# Side-chain requirements of a minibinder against an archaeal acetolactate synthase small subunit

A binder at this site on the acetolactate synthase small subunit had to cover nonpolar side chains while accommodating the acidic and basic groups around them. The surface was largely helical, and the binder was an 89-residue miniprotein. Nothing was assayed: all structures and effects on binding were model predictions.

Target sequence: MEREHVLVALVEDEPGVMQRISGMFTRRHFNIDTISVGHTEKEGISRMTITFWGDDKKAEQIIKQLNRIIEVIKVMKMDRDSIQRELALIKLNTSDAAVRREIIEYTNIFRAKIVDVGKDSMIVEVTGDPDKVDAFVKLVTPFGIKELAVAGMTAMNRGSKPQGNGK

Starting binder: SGEKYVIEVYKHKRTGKFYIHLVVLPEEVYEEVEERGESPYPDDELLKVSDFETGEEFIIPAGELELVFVAELTEKEFERVKAMLKARR

Predicted complex (target, then binder):
């Protein structure tokens, strides 16, 4: 049964680690959707959030192969109820005054934020789980998106239960 | 106690399409929905919803929908959303 999977890998902050991980994905023909990388509370350790579409066998293969990489300290599978957050910056065409007003109203209604106002454009920031971000982007698409930047998902299991790790 | 003007945004579980449900809820119901993040309707309740992109109205069982977002609106905001959806049709 195919579905979206979310993995978190804790990796050492070494030059070349991304190249080794990317190379493994290529050699194994893994179809990775998104990757994000950020700092952790521990110096020298980064957190990678990796999303992909596949069945459970594919997910286990990816976990297994990630654990073989020496810089990978720990691989964790995110539960379906894990906290998953995205951020999008959306530059919209607002040369039409009526469009500008409508965008401002949608932004307020969906609890997004206007972060820049230009002569013929506006940049809106939206944060939330992937479905909220996706919904807002689709809502404003008819107005004309000049530029879209979506940060890769950051995910964390809820604090009520520790997750098993791959290492 | 009062009533709240509410926007509920749903994603259809099978098709992935987004819908808007504009509704007036008792304050207690709205607070529970906001806290739980889940639809307040039984699965077989029929909801009149508007397609996000076209404004077209459909009647869909609540059990086919997943709540994505809920917020309280002012009366002005509520009427403005209603008007914007109608204009898209």
């Amino acid at each position: 049964m195919e579905r979206e999977h979310v993995l978190v890998a804790l990796v050492e902050d070494e030059p070349g680690v991304m190249q080794r991980i990317s190379g493994m994905f290529t050699r194994r023909h893994f179809n990775i959707d998104t990757i994000s990388v950020g700092h952790t509370e521990k110096e020298g350790i980064s957190r990678m959030t990796i999303t992909f579409w596949g069945d459970d066998k594919k997910a286990e293969q990816i976990i297994k192969q990630l654990n073989r990489i020496i810089e990978v300290i720990k691989v964790m599978k995110m539960d379906r109820d894990s906290i998953q957050r995205e951020l999008a910056l959306i530059k919209l065409n607002t040369s039409d005054a009526a469009v500008r007003r409508e965008i401002i109203e949608y932004t307020n209604i969906f609890r997004a934020k206007i972060v820049d106002v230009g002569k013929d454009s506006m940049i809106v920031e939206v944060t939330g789980d992937p479905d909220k971000v996706d919904a807002f982007v689709k809502l404003v698409t008819p107005f004309g998106i000049k530029e879209l930047a979506v940060a890769g998902m950051t995910a964390m299991n809820r604090g009520s239960k520790p997750q098993g790790n791959g290492k | 106690s009062g009533e709240k003007y509410v926007i509920e945004v749903y994603k259809h579980k099978r098709t992935g399409k987004f819908y808007i449900h504009l509704v007036v809820l008792p304050e207690e119901v709205y607070e529970e929905v906001e806290e739980r993040g889940e639809s307040p309707y039984p699965d077989d309740e029929l909801l009149k919803v508007s397609d996000f992109e076209t404004g077209e109205e459909f009647i869909i069982p609540a059990g086919e929908l997943e709540l994505v977002f809920v917020a309280e609106l002012t009366e002005k905001e509520f009427e403005r959303v209603k008007a914007m959806l109608k204009a898209r049709r």

The target's Tyr106, Ile109, Phe110, Ala135 and Leu139 formed the nonpolar patch, bordered by charged residues including Glu102, Glu105, Arg111, Asp131, Lys132 and Lys138. The binder met them with its strands, loops and second helix. Each trial substituted binder residues in the best design so far, termed the baseline, and was judged against it.

## 1. Glutamate 77 to glutamine

Glu77, in the binder's second helix, only grazed target Ile109. With glutamine installed, the binder was predicted to be superior, and it became the baseline. Gln77 lightly touched target Glu105 and Ile109, while binder Val9 lost contact with target Phe110 and binder Glu72 lost a backbone hydrogen bond to target Arg111. Removing a negative charge near Glu105 plausibly outweighed those losses.

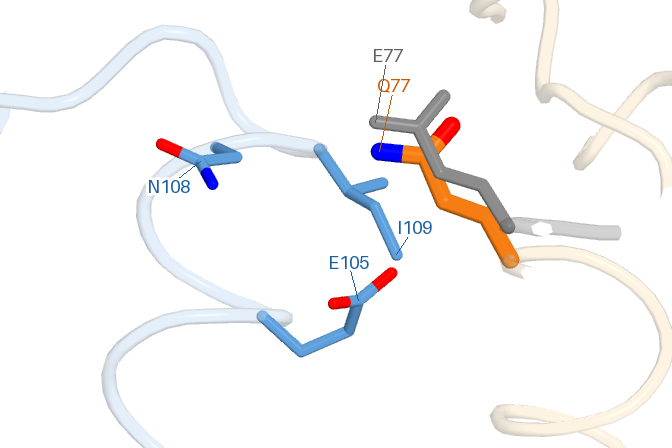
Glutamate 77 (gray) to glutamine (orange), with target Glu105, Asn108 and Ile109 in blue. Here and below, any dashes link polar atoms that lie close in one sampled model; the description keeps to bonds found in a majority of the models.

## 2. Phenylalanine 52 to methionine and arginine 88 to tryptophan

The binder's loop residue Phe52 rested against target Phe110, Ala135 and Leu139, and its Arg88, in the second helix, hydrogen-bonded to the Leu139 backbone. Relative to the baseline, predicted binding deteriorated sharply, and the pair was dropped. The variant could not be placed reliably. Losing the hydrogen bond may have contributed, but the substitutions could not be separated.

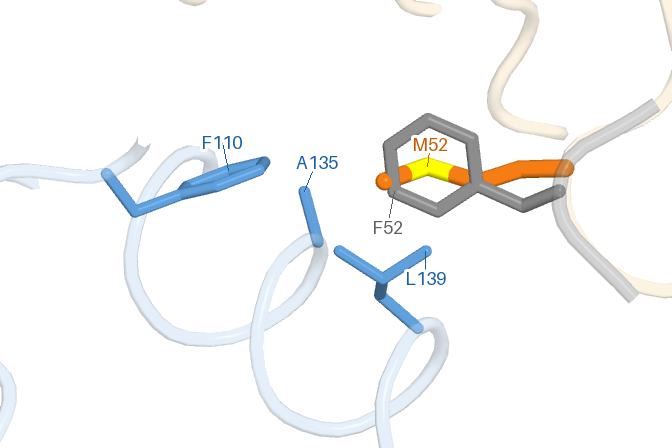
Phenylalanine 52 to methionine, with target Phe110, Ala135 and Leu139.

## 3. Glutamate 34 to aspartate and arginine 88 to methionine

Glu34, in the binder's first helix, formed a salt bridge with target Arg111, while binder Arg88 bonded to the backbone of target Leu139. The substitutions were expected to weaken the complex greatly and were not kept. No dependable binding geometry emerged. As in trial 2, the loss of Arg88 was a plausible cause, confounded by a second change.

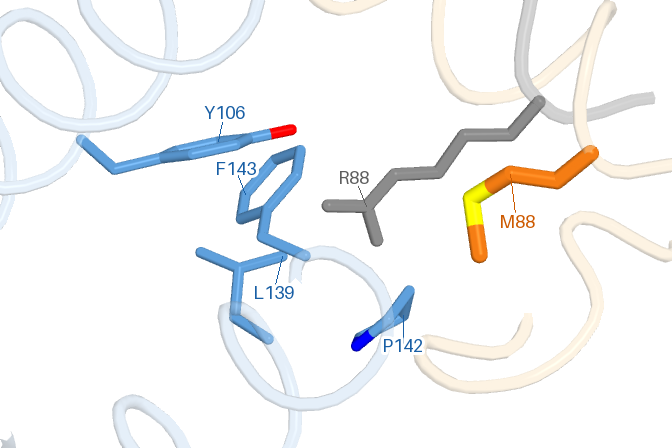
Arginine 88 to methionine, with target Tyr106, Leu139, Pro142 and Phe143.

## 4. Glutamate 34 to lysine and methionine 84 to phenylalanine

Binder Glu34 paired with target Arg111, and Met84, in the binder's second helix, lay against target Glu102, Glu105 and Tyr106. In the model, the substitutions made a tighter binder, and both were carried forward.

Lys34 made no persistent target contact, while Phe84 kept methionine's partners. Binder Phe69 gained contact with target Arg111, and binder Phe52 lost target Phe110. A rigid ring beside Tyr106 may have helped, although neither substitution could be credited alone.

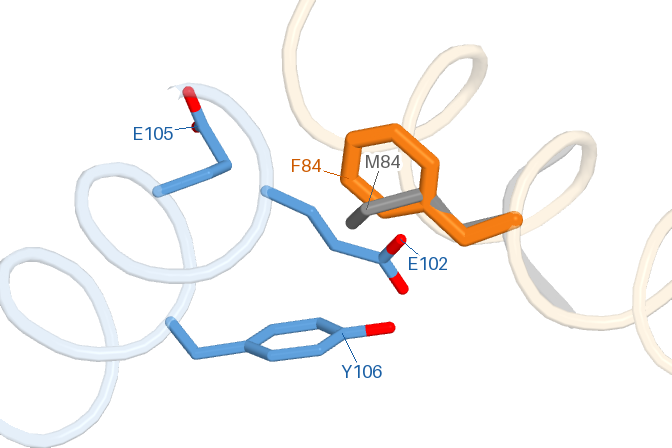
Methionine 84 to phenylalanine, with target Glu102, Glu105 and Tyr106.

## 5. Phenylalanine 69 to methionine

Phe69, on the binder's fifth strand, spanned target Ile109, Phe110, Arg111 and Lys132. The methionine variant was computed to be a far weaker candidate than the baseline and was set aside. Met69 reached only Phe110 and Lys132. A flexible, unbranched chain may have filled this space poorly, so the lost contacts need not have been the whole cause.

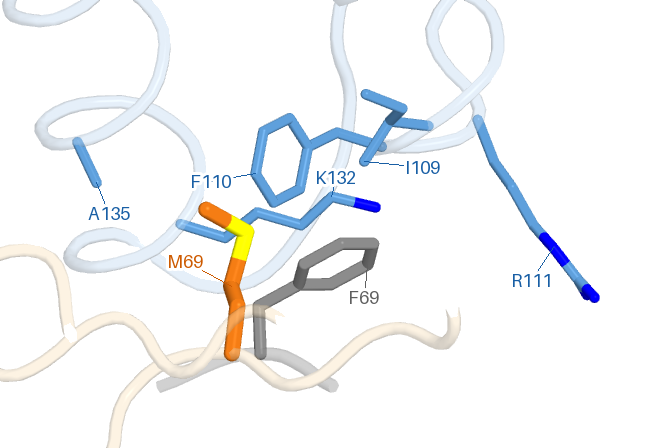
Phenylalanine 69 to methionine, with target Ile109, Phe110, Arg111 and Lys132.

## 6. Glutamate 53 to arginine

Glu53, in a binder loop, made marginal contact with target Pro142. Swapped into the baseline, arginine severely impaired predicted binding, so glutamate stayed. The variant's position on the target was uncertain. So slight an original contact did not explain the result, though repulsion from nearby target Lys138 was a possibility.

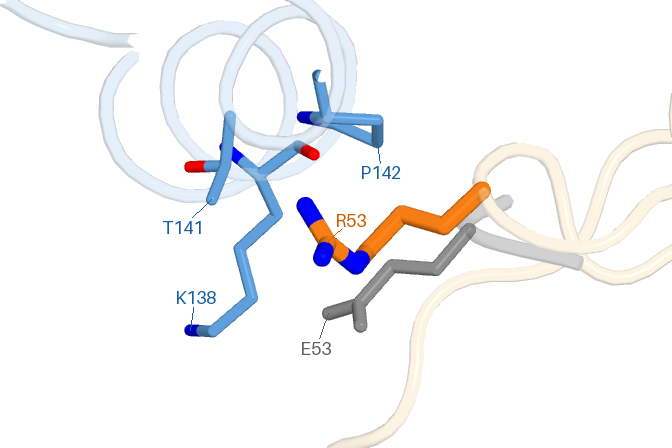
Glutamate 53 to arginine, overlaid on the earlier design's pose, with target Lys138, Thr141 and Pro142.

## 7. Isoleucine 7 to tryptophan

Ile7, on the binder's first strand, sat against target Ile109. With tryptophan installed, the binder was predicted to be markedly inferior, and the baseline stood. No trustworthy arrangement of the complex was obtained. Although both side chains are hydrophobic, the indole was probably too bulky for the space between strand and target helix.

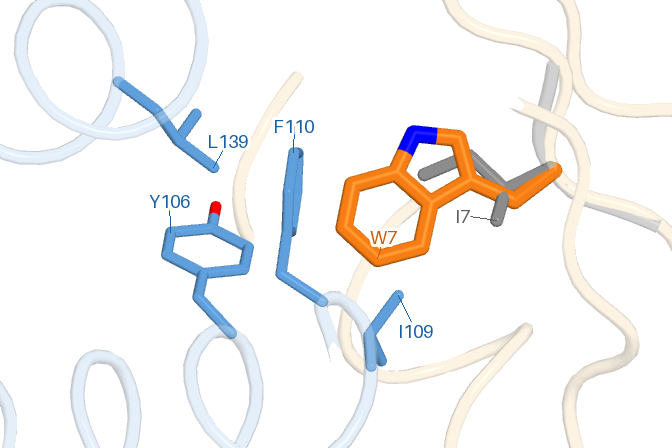
Isoleucine 7 to tryptophan, overlaid on the earlier design's pose, with target Tyr106, Ile109, Phe110 and Leu139.

## 8. Lysine 11 to tyrosine

Lys11, also on the binder's first strand, formed a salt bridge with target Asp131. Modelled binding deteriorated greatly relative to the baseline, and lysine was retained. Tyr11 found no lasting partner on the target, suggesting that a neutral ring could not replace the attraction between ammonium and carboxylate groups.

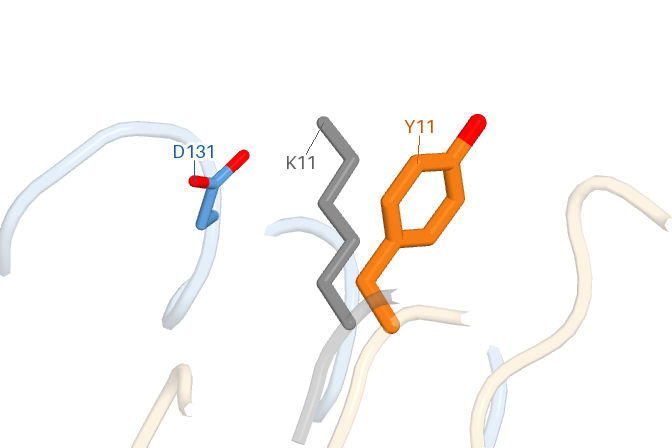
Lysine 11 to tyrosine, with target Asp131.

## 9. Valine 68 to arginine

Val68, on the binder's fifth strand, nestled against target Asp131 and Lys132. Arginine was expected to weaken the complex substantially and was rejected. The binding mode was left unresolved. A long cation might in principle have paired with Asp131, but here it may have crowded the interface or repelled Lys132.

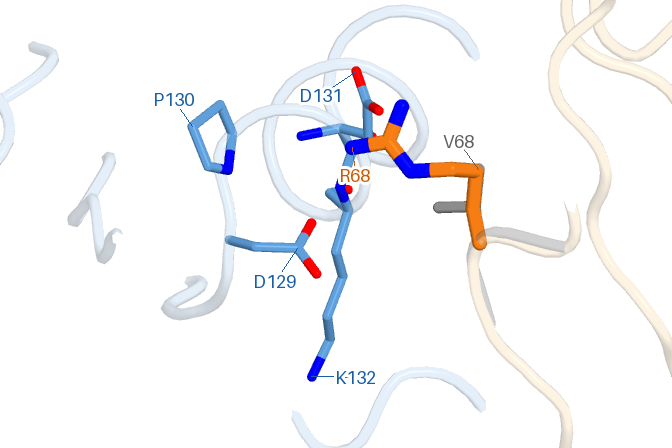
Valine 68 to arginine, overlaid on the earlier design's pose, with target Asp129, Pro130, Asp131 and Lys132.

## 10. Lysine 11 to tyrosine and phenylalanine 84 to histidine

Binder Lys11 paired with target Asp131, and binder Phe84 covered target Glu102, Glu105 and Tyr106. By prediction, the two substitutions made a much looser binder, and neither was kept. New contacts could not be assigned with confidence. Tyr11 alone had produced a large decline in trial 8, so the effect of histidine remained unknown.

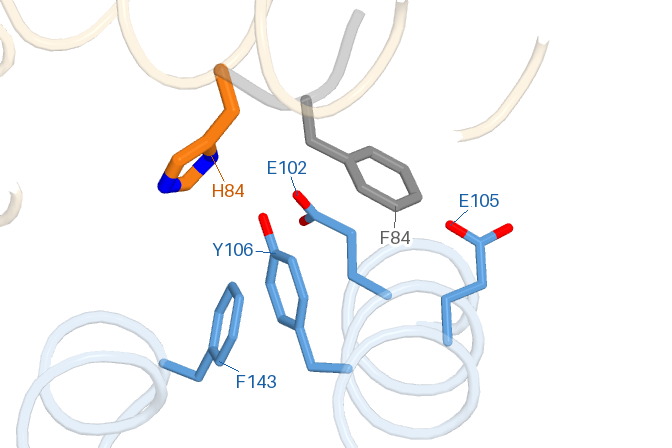
Phenylalanine 84 to histidine, with target Glu102, Glu105, Tyr106 and Phe143.

## 11. Arginine 80 to tyrosine

Arg80, in the binder's second helix, formed a salt bridge with target Glu105. The tyrosine variant was modelled as a far weaker candidate, leaving the baseline in place. It adopted no well-defined orientation on the target. This acidic edge of the site probably needed a countercharge that tyrosine could not supply.

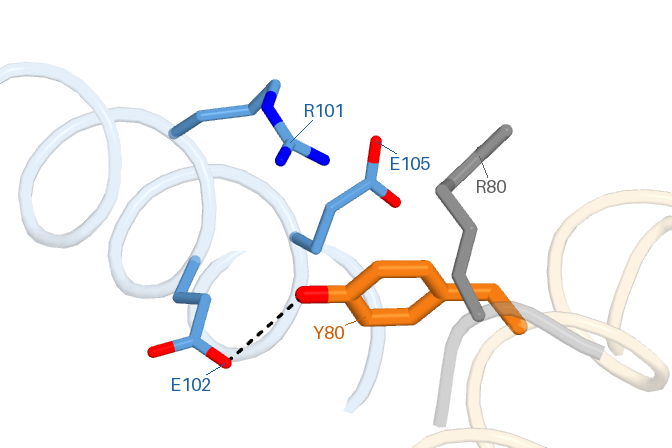
Arginine 80 to tyrosine, with target Arg101, Glu102 and Glu105.

## 12. Glutamate 66 to lysine

Glu66, on the binder's fifth strand, lay close to the similarly charged target Asp131. Swapped into the baseline, lysine boosted predicted binding and was carried forward. Lys66 formed a salt bridge with Asp131. The charge reversal presumably helped in two ways, removing a repulsion and putting an attraction in its place.

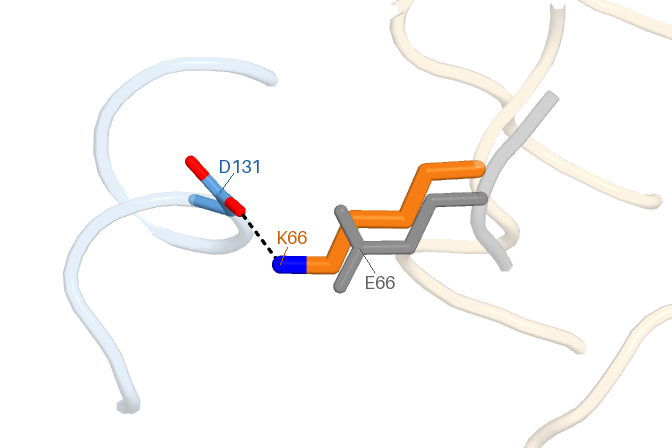
Glutamate 66 to lysine, with target Asp131.

## 13. Alanine 71 to leucine

Ala71, further along the same binder strand, brushed target Ile109 and Arg111. With leucine installed, the binder was predicted to be greatly inferior, and alanine remained.

Leu71 lay against target Phe110 and Arg111, and binder Ile7, Glu72 and Gln77 gained contacts. However, binder Phe69 lost target Ile109 and Arg111, and binder Phe52 lost target Lys138. The larger side chain appeared to make its contacts at the expense of the existing fit.

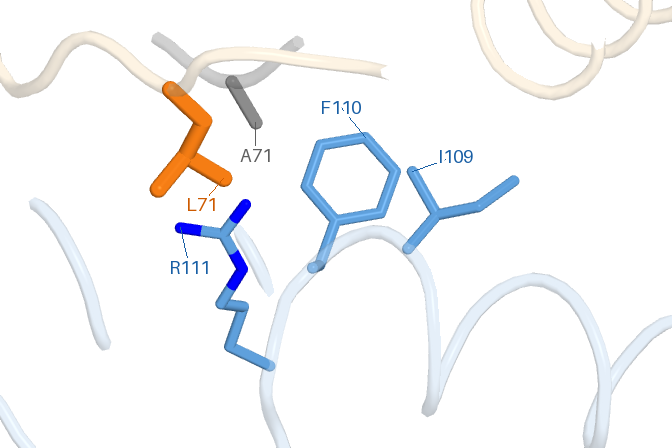
Alanine 71 to leucine, with target Ile109, Phe110 and Arg111.

## 14. Phenylalanine 52 to isoleucine

At this stage, binder Phe52 contacted target Ala135, Lys138 and Leu139. Computed binding improved with isoleucine, and the variant became the baseline.

Ile52 kept the same partners. Binder Val9 regained target Phe110, and binder Lys11 and Phe18 settled against target Asp131, although binder Arg88 lost a hydrogen bond to target Tyr106. The compact, branched side chain may have let the strands seat more closely.

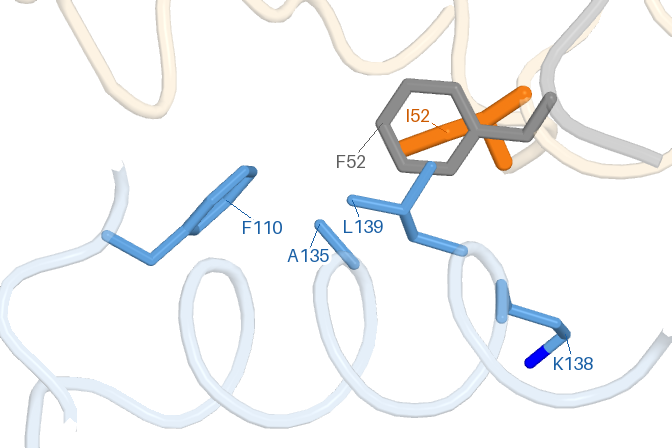
Phenylalanine 52 to isoleucine, with target Phe110, Ala135, Lys138 and Leu139.

## 15. Isoleucine 7 to glutamate

Binder Ile7 by then only skimmed target Ile109. Glutamate was expected to weaken the complex severely and was discarded.

Glu7 contacted Ile109, but the binder shifted. Its Val9 left target Phe110, and its Lys11 exchanged the salt bridge with target Asp131 for proximity to the like-charged target Lys138. New contacts from binder Phe18 and Glu35 evidently did not compensate. The cost of burying a carboxylate against a nonpolar surface may have driven the movement.

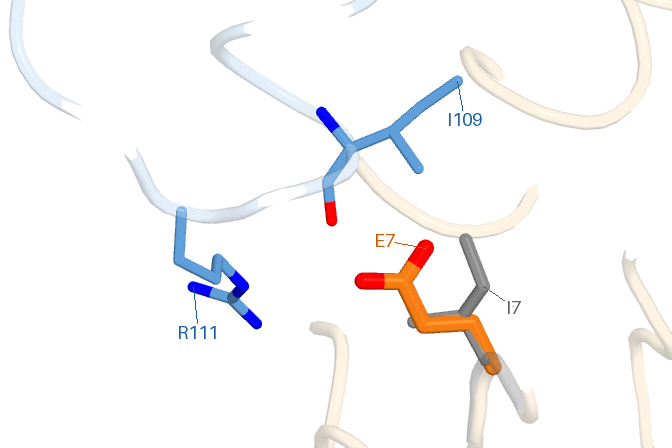
Isoleucine 7 to glutamate, with the old binder overlaid on the new pose beside target Ile109 and Arg111.

## 16. Valine 81 to methionine

Val81, in the binder's second helix, lightly touched target Tyr106 and Ile109. Methionine made the modelled binding neither appreciably tighter nor looser, so valine was kept. Met81 engaged Tyr106 more fully but no longer reached Ile109, changes that may have offset each other.

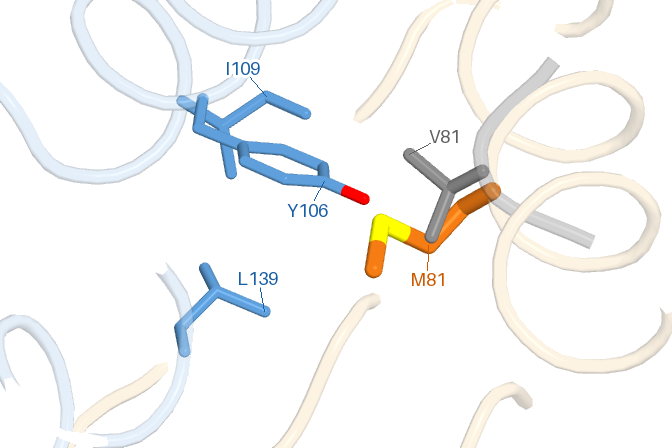
Valine 81 to methionine, with target Tyr106, Ile109 and Leu139.

## 17. Phenylalanine 69 to leucine and phenylalanine 84 to valine

Binder Phe69 contacted target Ile109, Phe110, Arg111 and Lys132, while binder Phe84 met target Glu102, Glu105 and Tyr106. The double variant was predicted to be comparable to the baseline and was not adopted.

Leu69 retained only Phe110 and Lys132, and Val84 only Glu102. The contacts did not explain this tolerance, since Met69 had kept the same partners and fared far worse. Leucine's branched shape may have fitted better, but other binder positions also differed.

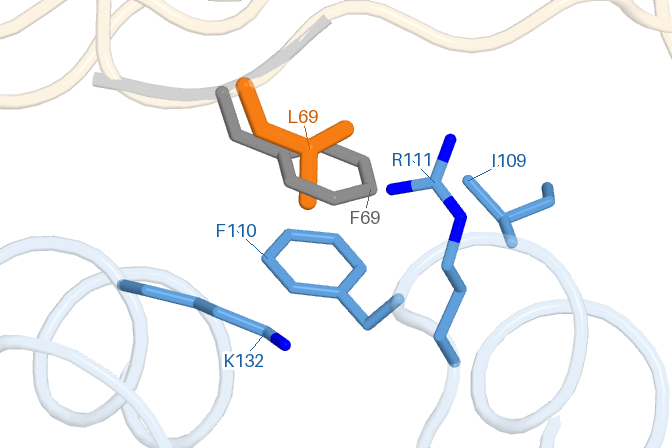
Phenylalanine 69 to leucine, with target Ile109, Phe110, Arg111 and Lys132.

## The resulting design and the preferences of the site

The best design was that of trial 14, which was predicted to bind far better than the start. It carried glutamate 34 to lysine, phenylalanine 52 to isoleucine, glutamate 66 to lysine, glutamate 77 to glutamine and methionine 84 to phenylalanine.

Final binder: SGEKYVIEVYKHKRTGKFYIHLVVLPEEVYEEVKERGESPYPDDELLKVSDIETGEEFIIPAGELKLVFVAELTEKQFERVKAFLKARR

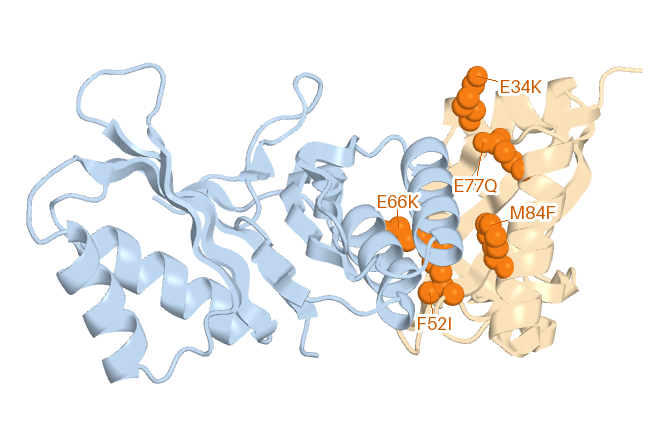
The final complex, with the target pale blue, the binder pale orange and side chains that differ from the start as orange spheres.

The predictions favored complementary charge at the site's acidic edges: binder Lys11 and Lys66 against target Asp131, and binder Arg80 with a neutral Gln77 against target Glu105. Binder Arg88 linked target Glu102, Leu139 and Pro142, although its contribution was never isolated.

Between those edges, the predictions favored hydrophobic side chains of suitable size. On the binder, these were isoleucine at positions 7 and 52, a small residue at 71, and phenylalanine at 69 and 84, where leucine and valine, respectively, were tolerated together. Position 81 accepted valine or methionine. Binder Val9, Phe18 and Leu73 also lined the interface but were not varied.

The predictions disfavored added bulk at binder positions 7 and 71, acids at 7, 66 and 77, arginine at 53 or 68, and loss of the salt-bridging cations at 11 and 80.